The target is the GTP cyclohydrolase 1 feedback regulatory protein from Metazoa; the sequence shown may be one domain of it.

Target: MPYILISTQIRLETGPTMVGDEYSDPSIMNYLGARKITVLGNNFSEYHVDEPPRLVLDKLDKIGYRVVSMTGVGQTLVWCLHKESSNTL

Starting binder, an 89-residue minibinder: SSLRFQMLRHEFGFPLRAMDPDNPDAFLDAFPDLGEGELEQLEENADEAIDELDEMAAGGSPDAARFAGMMRDFKDHLKRVRRVARRRQ

Predicted starting complex, target first:
């Protein structure tokens, strides 16, 4: 999964930060310390951390992710991060 | 799921979580900077998202169909939120 989105509500500097959905890599979600929550019944899951986006970005940087864009949509800030494929065999 | 679908999930993630069907005031407390114009724009953005999700569903995405249903409930909730917001003024 070379691309990851994370997001936060624009005015919430302390978190939470949304870091995934039901298709996210569980090992990355565990690395981030994310908890899975259900949105509006049992139809969809989100992964959240109770940390500001700055700390989530630092953790992702440590494992090779780089921010490729940041945008505001509605009341949400969203970062798109990319990890380049490793040439290590 | 497509990157566009994931973006819509992030755009509306925190707004959907702020929804309490029995308490429209909770939404306004979570988003205190939203005035009448911003709430109207949020409803319009929800309408546009529903149109995109319906198109994805027609293309064979069950997840898009389910999320469109959640977004329709959210749009109906926004109508109640807007009534409460007007009464606060």
């Amino acid at each position: 999964m070379p691309y990851i989105l994370i997001s936060t509500q624009i005015r919430l500097e302390t978190g939470p930060t949304m870091v995934g959905d039901e298709y996210s890599d569980p090992s990355i979600m565990n690395y981030l310390g994310a908890r899975k929550i259900t949105v509006l019944g049992n139809n969809f899951s989100e992964y959240h951390v109770d940390e500001p986006p700055r700390l989530v970005l630092d953790k992702l940087d440590k494992i090779g992710y780089r921010v490729v864009s940041m945008t505001g949509v509605g009341q949400t800030l969203v970062w798109c991060l990319h990890k380049e494929s490793s040439n290590t065999l | 799921s497509s990157l566009r679908f994931q973006m819509l999930r992030h755009e509306f993630g925190f707004p959907l979580r702020a929804m309490d069907p029995d308490n429209p005031d909770a939404f306004l407390d979570a988003f205190p900077d939203l005035g009448e114009g911003e709430l109207e724009q949020l409803e319009e953005n929800a309408d546009e998202a529903i149109d995109e999700l319906d198109e994805m569903a027609a293309g064979g995405s069950p997840d898009a169909a389910r999320f469109a249903g959640m977004m329709r409930d959210f749009k109906d909730h926004l109508k109640r939120v807007r009534r409460v917001a007007r009464r606060r003024q």

Every structure and every outcome described here was computed by structure prediction, and none of it was measured at the bench.

## Mutant 1: G13E

Each mutant was compared with the baseline, meaning the best design so far, which at this point was the starting binder. The binder's Gly13 sat on helix 1 and, having no side chain, only grazed Glu46 of the target. This mutation put a long acidic side chain there.

Predicted binding was reduced, so the baseline stayed as it was. Glu13 did find partners: it contacted the target's Met18, Glu46 and His48 and hydrogen-bonded to His48. It also brought a negative charge close to the negative Glu46, and that repulsion probably offset the gains. Elsewhere, the binder's Phe14 lost its contact with Met18, and its Met70 lost Val39.

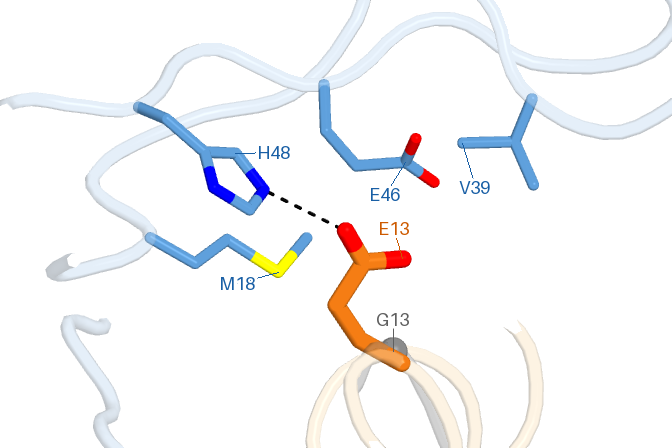
Close-up of G13E with the target's Met18, Val39, Glu46 and His48; the old side chain is gray, the new one orange and the target's residues blue. Dashes in these pictures mark polar contacts in a single prediction; some don't hold up in repeat predictions, and the text doesn't count them.

## Mutant 2: M7V, E11S and A30L

Two of these mutations were on helix 1. Met7 lay against the target's Val73 and Val78, while Glu11 touched Val73 and made a hydrogen bond from its own backbone to Thr76. The third was on helix 2, where the backbone of Ala30 hydrogen-bonded to Gln9 of the target.

The calculation disfavored the combination, and the baseline was kept. Val7 now touched Leu5 instead of the two valines. Ser11 kept Val73 but lost the backbone hydrogen bond to Thr76, and Leu30 lost the one to Gln9, leaving only a marginal contact with Arg11. Losing two hydrogen bonds at once is a likely contributor, though the three mutations cannot be separated here.

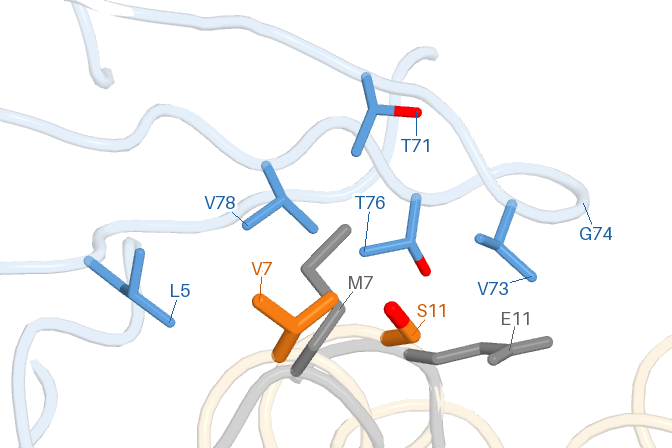
Close-up of E11S and M7V with the target's Leu5, Thr71, Val73, Gly74, Thr76 and Val78.

## Mutant 3: R9N, E11D and F14Y

All three mutations fell on helix 1. Arg9 formed a salt bridge with the target's Glu22, lay against Phe44 and used its side chain to hydrogen-bond to the backbone of Ser45. Glu11 had the Val73 and Thr76 contacts described above. Phe14 was buried among Thr8, Gln9, Pro16, Thr17, Met18 and His48 of the target.

The modelled interaction got much weaker, and the baseline did not change. The prediction no longer placed the binder reliably, so there are no new contacts to read. Asn9 has no positive charge with which to keep the salt bridge to Glu22, which may be part of the problem, but the trial does not isolate it.

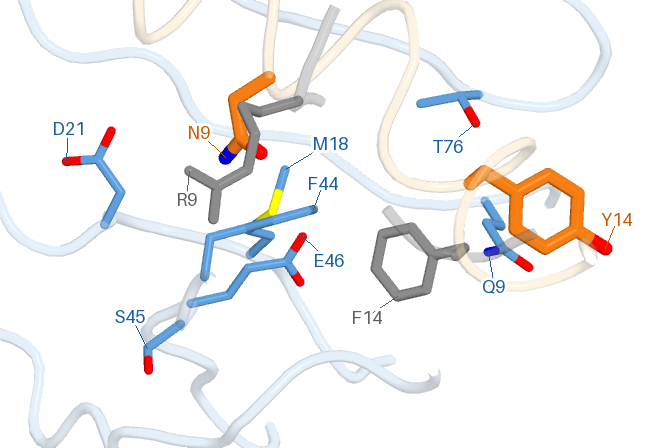
Close-up of F14Y and R9N with the target's Gln9, Met18, Asp21, Phe44, Ser45, Glu46 and Thr76.

## Mutant 4: Q6L, M7F and R66N

Gln6, on helix 1, made only slight contact with the target's Leu5 and Asp21. Its neighbor Met7 lay against Val73 and Val78. Arg66, on helix 4, rested on Phe44.

This set was expected to hurt binding badly, and the baseline stood. Again the model gave no dependable placement, so the fate of each contact is unknown. Phe7 is bulkier than Met7 and Asn66 is shorter than Arg66, so either could have upset the fit; nothing here says which mattered.

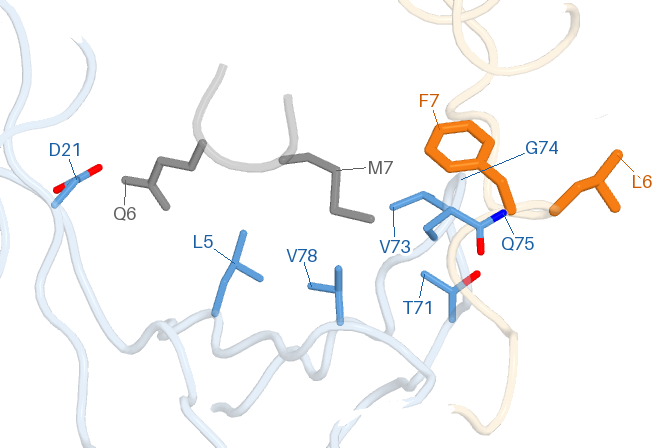
Close-up of M7F and Q6L, the variant laid onto the earlier design's pose, with the target's Leu5, Asp21, Thr71, Val73, Gly74, Gln75 and Val78.

## Mutant 5: R9P, F14W and R66Y

Here Arg9, with its salt bridge to the target's Glu22, was replaced together with Phe14, which filled the pocket around Met18 and Pro16. The third mutation changed Arg66, which lay on Phe44.

Predicted binding was greatly reduced, and the baseline carried on unchanged. No trustworthy interface came out of the model. Pro9 cannot form the salt bridge, and proline is generally a poor fit inside a helix, so it is a reasonable suspect. It was tested alongside two other mutations, however, and cannot take all the blame.

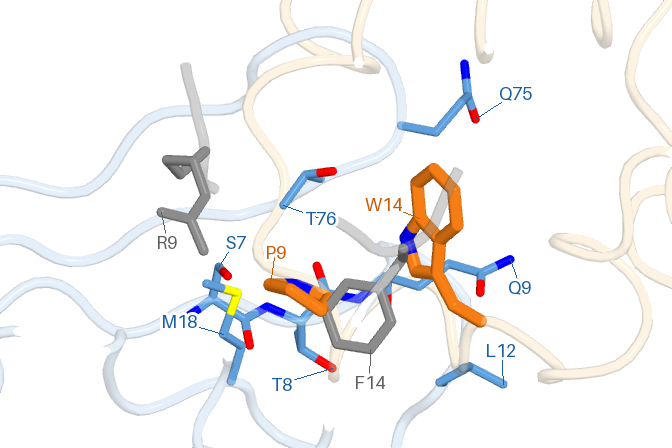
Close-up of F14W and R9P, the variant laid onto the earlier design's pose, with the target's Ser7, Thr8, Gln9, Leu12, Met18, Gln75 and Thr76.

## Mutant 6: F67K

This was a single mutation on helix 4. The binder's Phe67 met the target's Phe44, one aromatic ring against another, and had no other listed contact.

Despite that short contact list, the calculation strongly disfavored the mutation. The baseline kept Phe67. The binder could no longer be positioned with confidence, and because nothing else had changed, the loss belongs to this mutation. The likely reason is that a charged lysine is a poor substitute for a greasy aromatic ring next to Phe44.

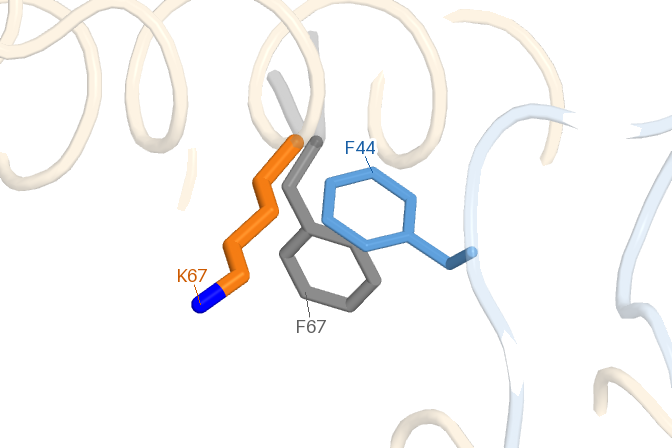
Close-up of F67K, the variant laid onto the earlier design's pose, with the target's Phe44.

## Mutant 7: R9S, E11R and F67I

This mutant changed three contact residues: Arg9, which bridged to the target's Glu22; Glu11, which touched Val73 and hydrogen-bonded through its backbone to Thr76; and Phe67, which lay on Phe44.

The modelled interaction became far weaker, so none of the three was carried forward. The pose was too uncertain to describe new contacts. Ser9 is short and uncharged, so it could not replace the salt bridge. Ile67 remained hydrophobic but was no longer aromatic. Either change may have contributed, as may the reversed charge at position 11.

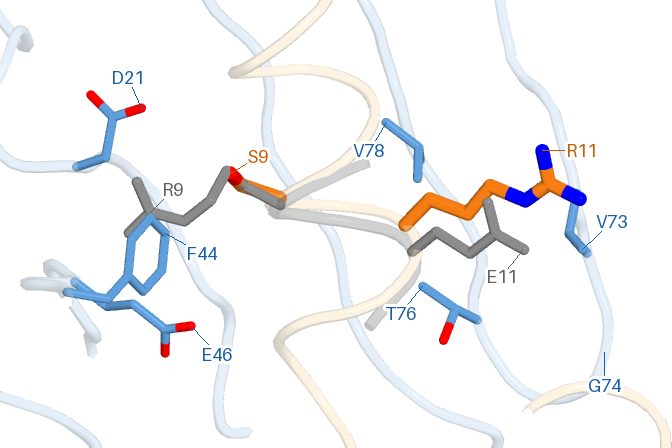
Close-up of E11R and R9S with the target's Asp21, Phe44, Glu46, Val73, Gly74, Thr76 and Val78.

## Mutant 8: F67Q

Position 67 was changed again, this time alone. The baseline still had Phe67 resting on the target's Phe44, and glutamine offered a polar, uncharged side chain in its place.

A large drop in predicted binding followed, and Phe67 was retained. As with the lysine, the model lost its confident placement of the binder. Since glutamine carries no charge, charge alone cannot explain the sensitivity of this position. Loss of the hydrophobic aromatic ring is the simpler inference.

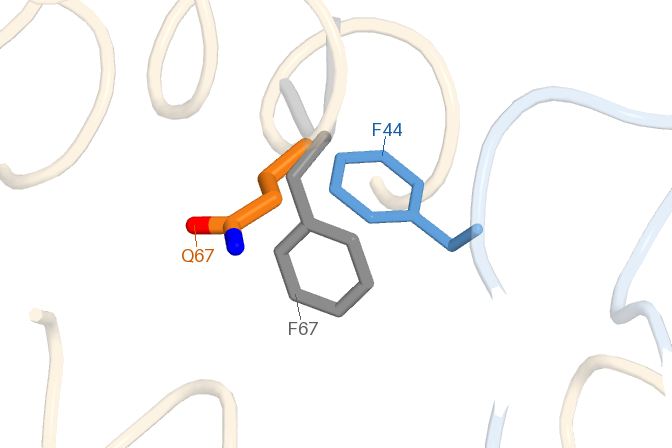
Close-up of F67Q, the variant laid onto the earlier design's pose, with the target's Phe44.

## Mutant 9: M70Y

Met70, one helical turn or so beyond Phe67 on helix 4, contacted the target's Val39 and Phe44. This single mutation exchanged its flexible hydrophobic chain for an aromatic one with a hydroxyl group.

Predicted binding improved, and M70Y became part of the new baseline. Tyr70 kept Phe44, added contact with Leu40, and hydrogen-bonded both to the backbone of Leu40 and to Asn43. The binder's Phe67 also reached Leu40, and Arg66 reached Asn43, although Phe5 let go of Phe44. Tyrosine probably suited this spot because it could pair a hydrophobic contact with polar ones.

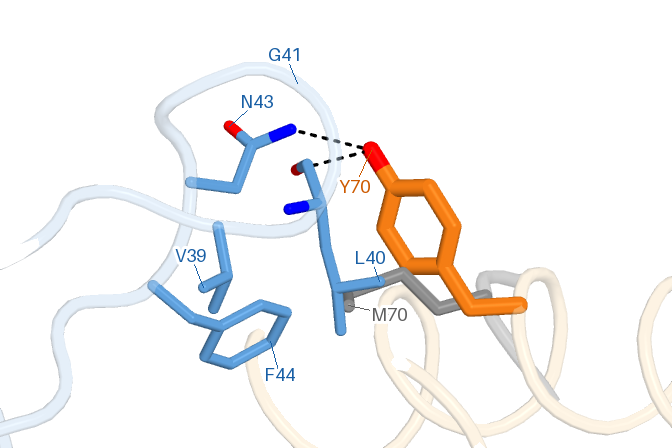
Close-up of M70Y with the target's Val39, Leu40, Gly41, Asn43 and Phe44.

## Mutant 10: L34F

Leu34 sat in a loop of the binder, against Gln75 of the target. The mutation kept the position hydrophobic but made it larger and aromatic.

This one was expected to hurt, and the baseline kept Leu34. Phe34 still touched Gln75, so the direct contact survived. What disappeared was the hydrogen bond from the backbone of Ala30 to the target's Gln9. The bulkier ring may have nudged the nearby segment out of place, though that is only an inference.

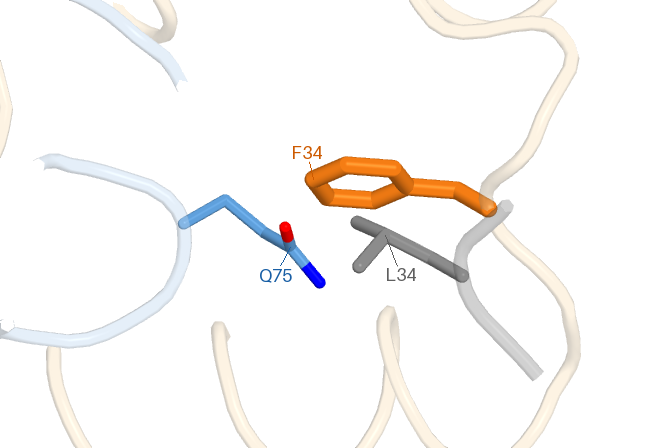
Close-up of L34F with the target's Gln75.

## Mutant 11: R9M, F14L and D63F

Arg9 still held its salt bridge to the target's Glu22, and Phe14 still filled the space around Thr8, Gln9, Pro16, Met18 and His48. Asp63, on helix 4, had a mixed role: it hydrogen-bonded to Tyr23 and touched Phe44, but its negative charge lay close to that of Glu22.

The calculation strongly disfavored this trio, leaving the baseline intact. No reliable contacts could be read from the model. Met9 is long but uncharged, so length without the positive charge could not preserve the salt bridge. Whether that outweighed the changes at 14 and 63 is unknown.

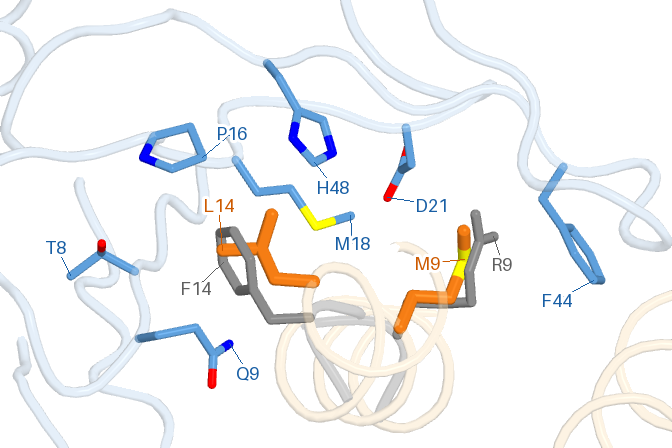
Close-up of F14L and R9M with the target's Thr8, Gln9, Pro16, Met18, Asp21, Phe44 and His48.

## Mutant 12: S1H

Ser1, at the very start of the binder, touched Tyr23 of the target. Histidine gave that end a larger, ring-shaped side chain.

Predicted binding was essentially unchanged, and the baseline kept Ser1. His1 contacted the same Tyr23 and nothing more, while the binder's Asp33 picked up a contact with the target's Arg11. Holding the same single partner fits with a neutral result.

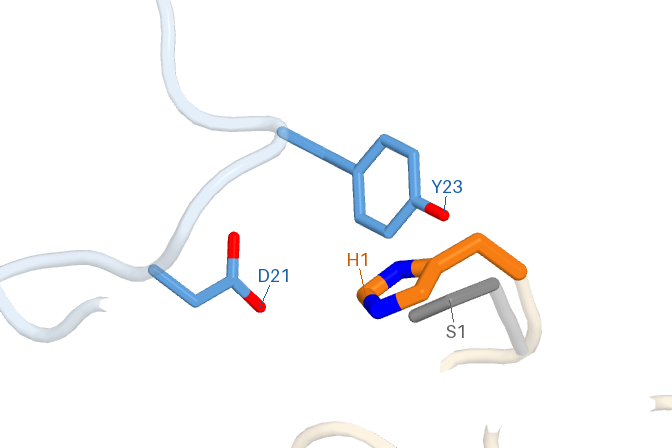
Close-up of S1H with the target's Asp21 and Tyr23.

## Mutant 13: M7I, E11Q and A30N

In the current baseline, Met7 touched the target's Leu5, Val73 and Val78. Glu11 contacted Val73 and used its backbone to hydrogen-bond to Thr76. The backbone of Ala30 hydrogen-bonded to Gln9.

The modelled interaction got stronger, and all three mutations were carried forward. Ile7 held on to Leu5 only, and Gln11 kept Val73 but lost the bond to Thr76. Asn30 preserved the backbone hydrogen bond to Gln9. Elsewhere, the binder's Phe12 reached Val73, and Asp33 contacted Gln75 and hydrogen-bonded to it through its backbone. These gains around the edge may have outweighed the losses, but the contacts do not show which mutation was responsible.

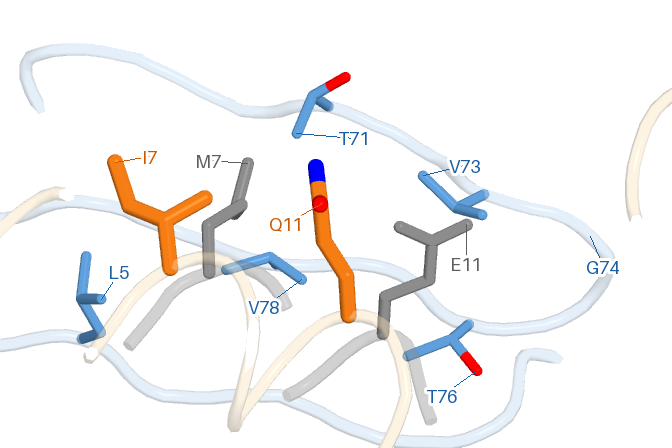
Close-up of E11Q and M7I with the target's Leu5, Thr71, Val73, Gly74, Thr76 and Val78.

## Mutant 14: L3D, Q11I and L34M

Leu3, near the start of helix 1, lay against the target's Leu5. Gln11 touched Val73, and Leu34 touched Gly74 and Gln75.

Predicted binding was reduced, and the baseline remained as before. Asp3 made no lasting contact with the target, and the binder's Ile7 also lost Leu5. Ile11 kept Val73 and regained the backbone hydrogen bond to Thr76, whereas Met34 kept only Gln75. A charged aspartate is a poor partner for Leu5, so L3D is a plausible contributor, but it was not tested alone.

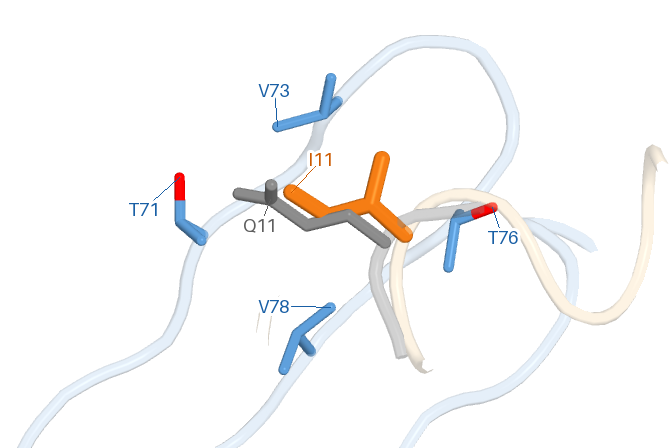
Close-up of Q11I with the target's Thr71, Val73, Thr76 and Val78.

## Mutant 15: Q6E, G13R and L34D

Gln6 made only marginal contact with the target's Met1, Leu5 and Asp21, and Gly13 did the same with Glu46. Leu34 rested on Gly74 and Gln75.

The set was expected to hurt binding severely, so the baseline was kept. Arg13 did form a salt bridge with Glu46 and touched Met18. Against that, Glu6 sat close to the like-charged Asp21, and Asp34 made no stable contact. The binder's Arg9 lost its salt bridge to Glu22, and Asp33 lost its own to Arg11. The added negative charges may have disturbed this network, and one new salt bridge did not make up for it.

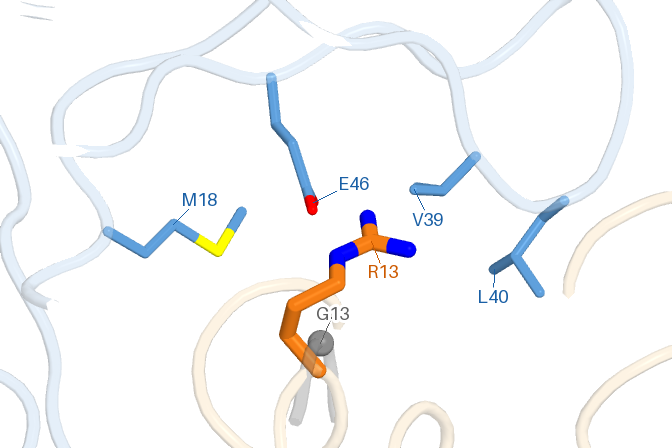
Close-up of G13R with the target's Met18, Val39, Leu40 and Glu46.

## Mutant 16: P15Y

Pro15, on helix 1, brushed against the target's Thr76 without doing much else. This was a single mutation to a large aromatic residue that can also hydrogen-bond.

The calculation favored it, and Tyr15 joined the baseline. Its side chain hydrogen-bonded to the backbone of both Val73 and Gln75 and lay against Thr76. The backbone of Gln11 also regained its hydrogen bond to Thr76. The likely reason is that tyrosine offered both size and polarity where proline had offered little of either.

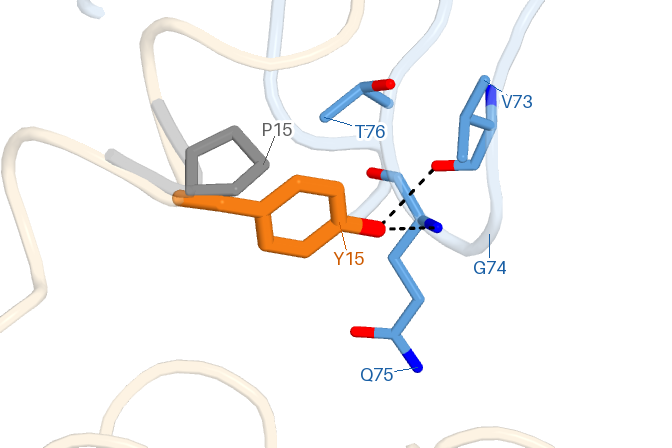
Close-up of P15Y with the target's Val73, Gly74, Gln75 and Thr76.

## Mutant 17: R66K

Arg66, on helix 4, touched the target's Asn43 and Phe44. Lysine kept the positive charge in a differently shaped side chain.

Predicted binding was about the same, and the baseline kept Arg66. Lys66 held its contact with Phe44 but lost the one with Asn43. Keeping a long, positively charged chain over Phe44 was apparently enough to leave the prediction level.

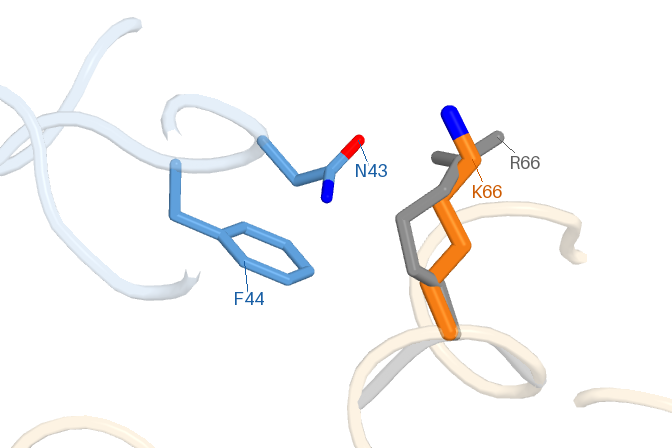
Close-up of R66K with the target's Asn43 and Phe44.

## The best design and what this target wants

The best design was therefore the baseline after P15Y. It carried M7I, E11Q, P15Y, A30N and M70Y, and its predicted binding was far better than that of the starting binder.

Final binder: SSLRFQILRHQFGFYLRAMDPDNPDAFLDNFPDLGEGELEQLEENADEAIDELDEMAAGGSPDAARFAGYMRDFKDHLKRVRRVARRRQ

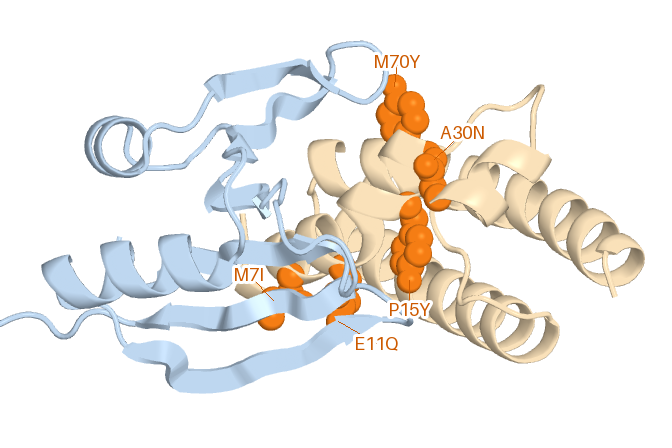
The whole final complex, with the target pale blue, the binder pale orange and the side chains that differ from the start shown as orange spheres.

The predictions favor a binder that covers the target's Phe44 with hydrophobic and aromatic side chains. Phe67 is the clearest case: lysine and glutamine each failed there alone, and isoleucine failed in company. At position 70, tyrosine is preferred to methionine, as it touches Leu40 and Phe44 while hydrogen-bonding to the Leu40 backbone and Asn43. Position 66 accepts arginine or lysine; asparagine and tyrosine appeared only in failing combinations.

On helix 1, Tyr15 is the other well-isolated gain, reaching the backbone of Val73 and Gln75. Arg9, paired with Glu22, and Phe14, set among Pro16, Met18 and their neighbors, look worth keeping. Every replacement tried at either position came with a large predicted loss, but always alongside other mutations. Leu3 and Ile7 suit the hydrophobic Leu5, again with less certainty. Gln11 and Asn30 belonged to a favored set, so their separate value is unknown.

In the loop, Leu34 is best left alone: phenylalanine was worse by itself, and methionine and aspartate were part of poorer sets. The backbone hydrogen bond from residue 30 to Gln9 also seems worth protecting, since it was missing from both mutants that were reported to lose it, and both scored worse.

What to avoid is polar or charged side chains against Phe44, and extra negative charge near the target's acidic Asp21, Glu22 and Glu46. Asp63 is a tolerated exception, as it also hydrogen-bonds to Tyr23. Nor should a new salt bridge be trusted on its own: at position 13, glutamate was worse alone, and arginine bridged Glu46 in a set that still fared badly.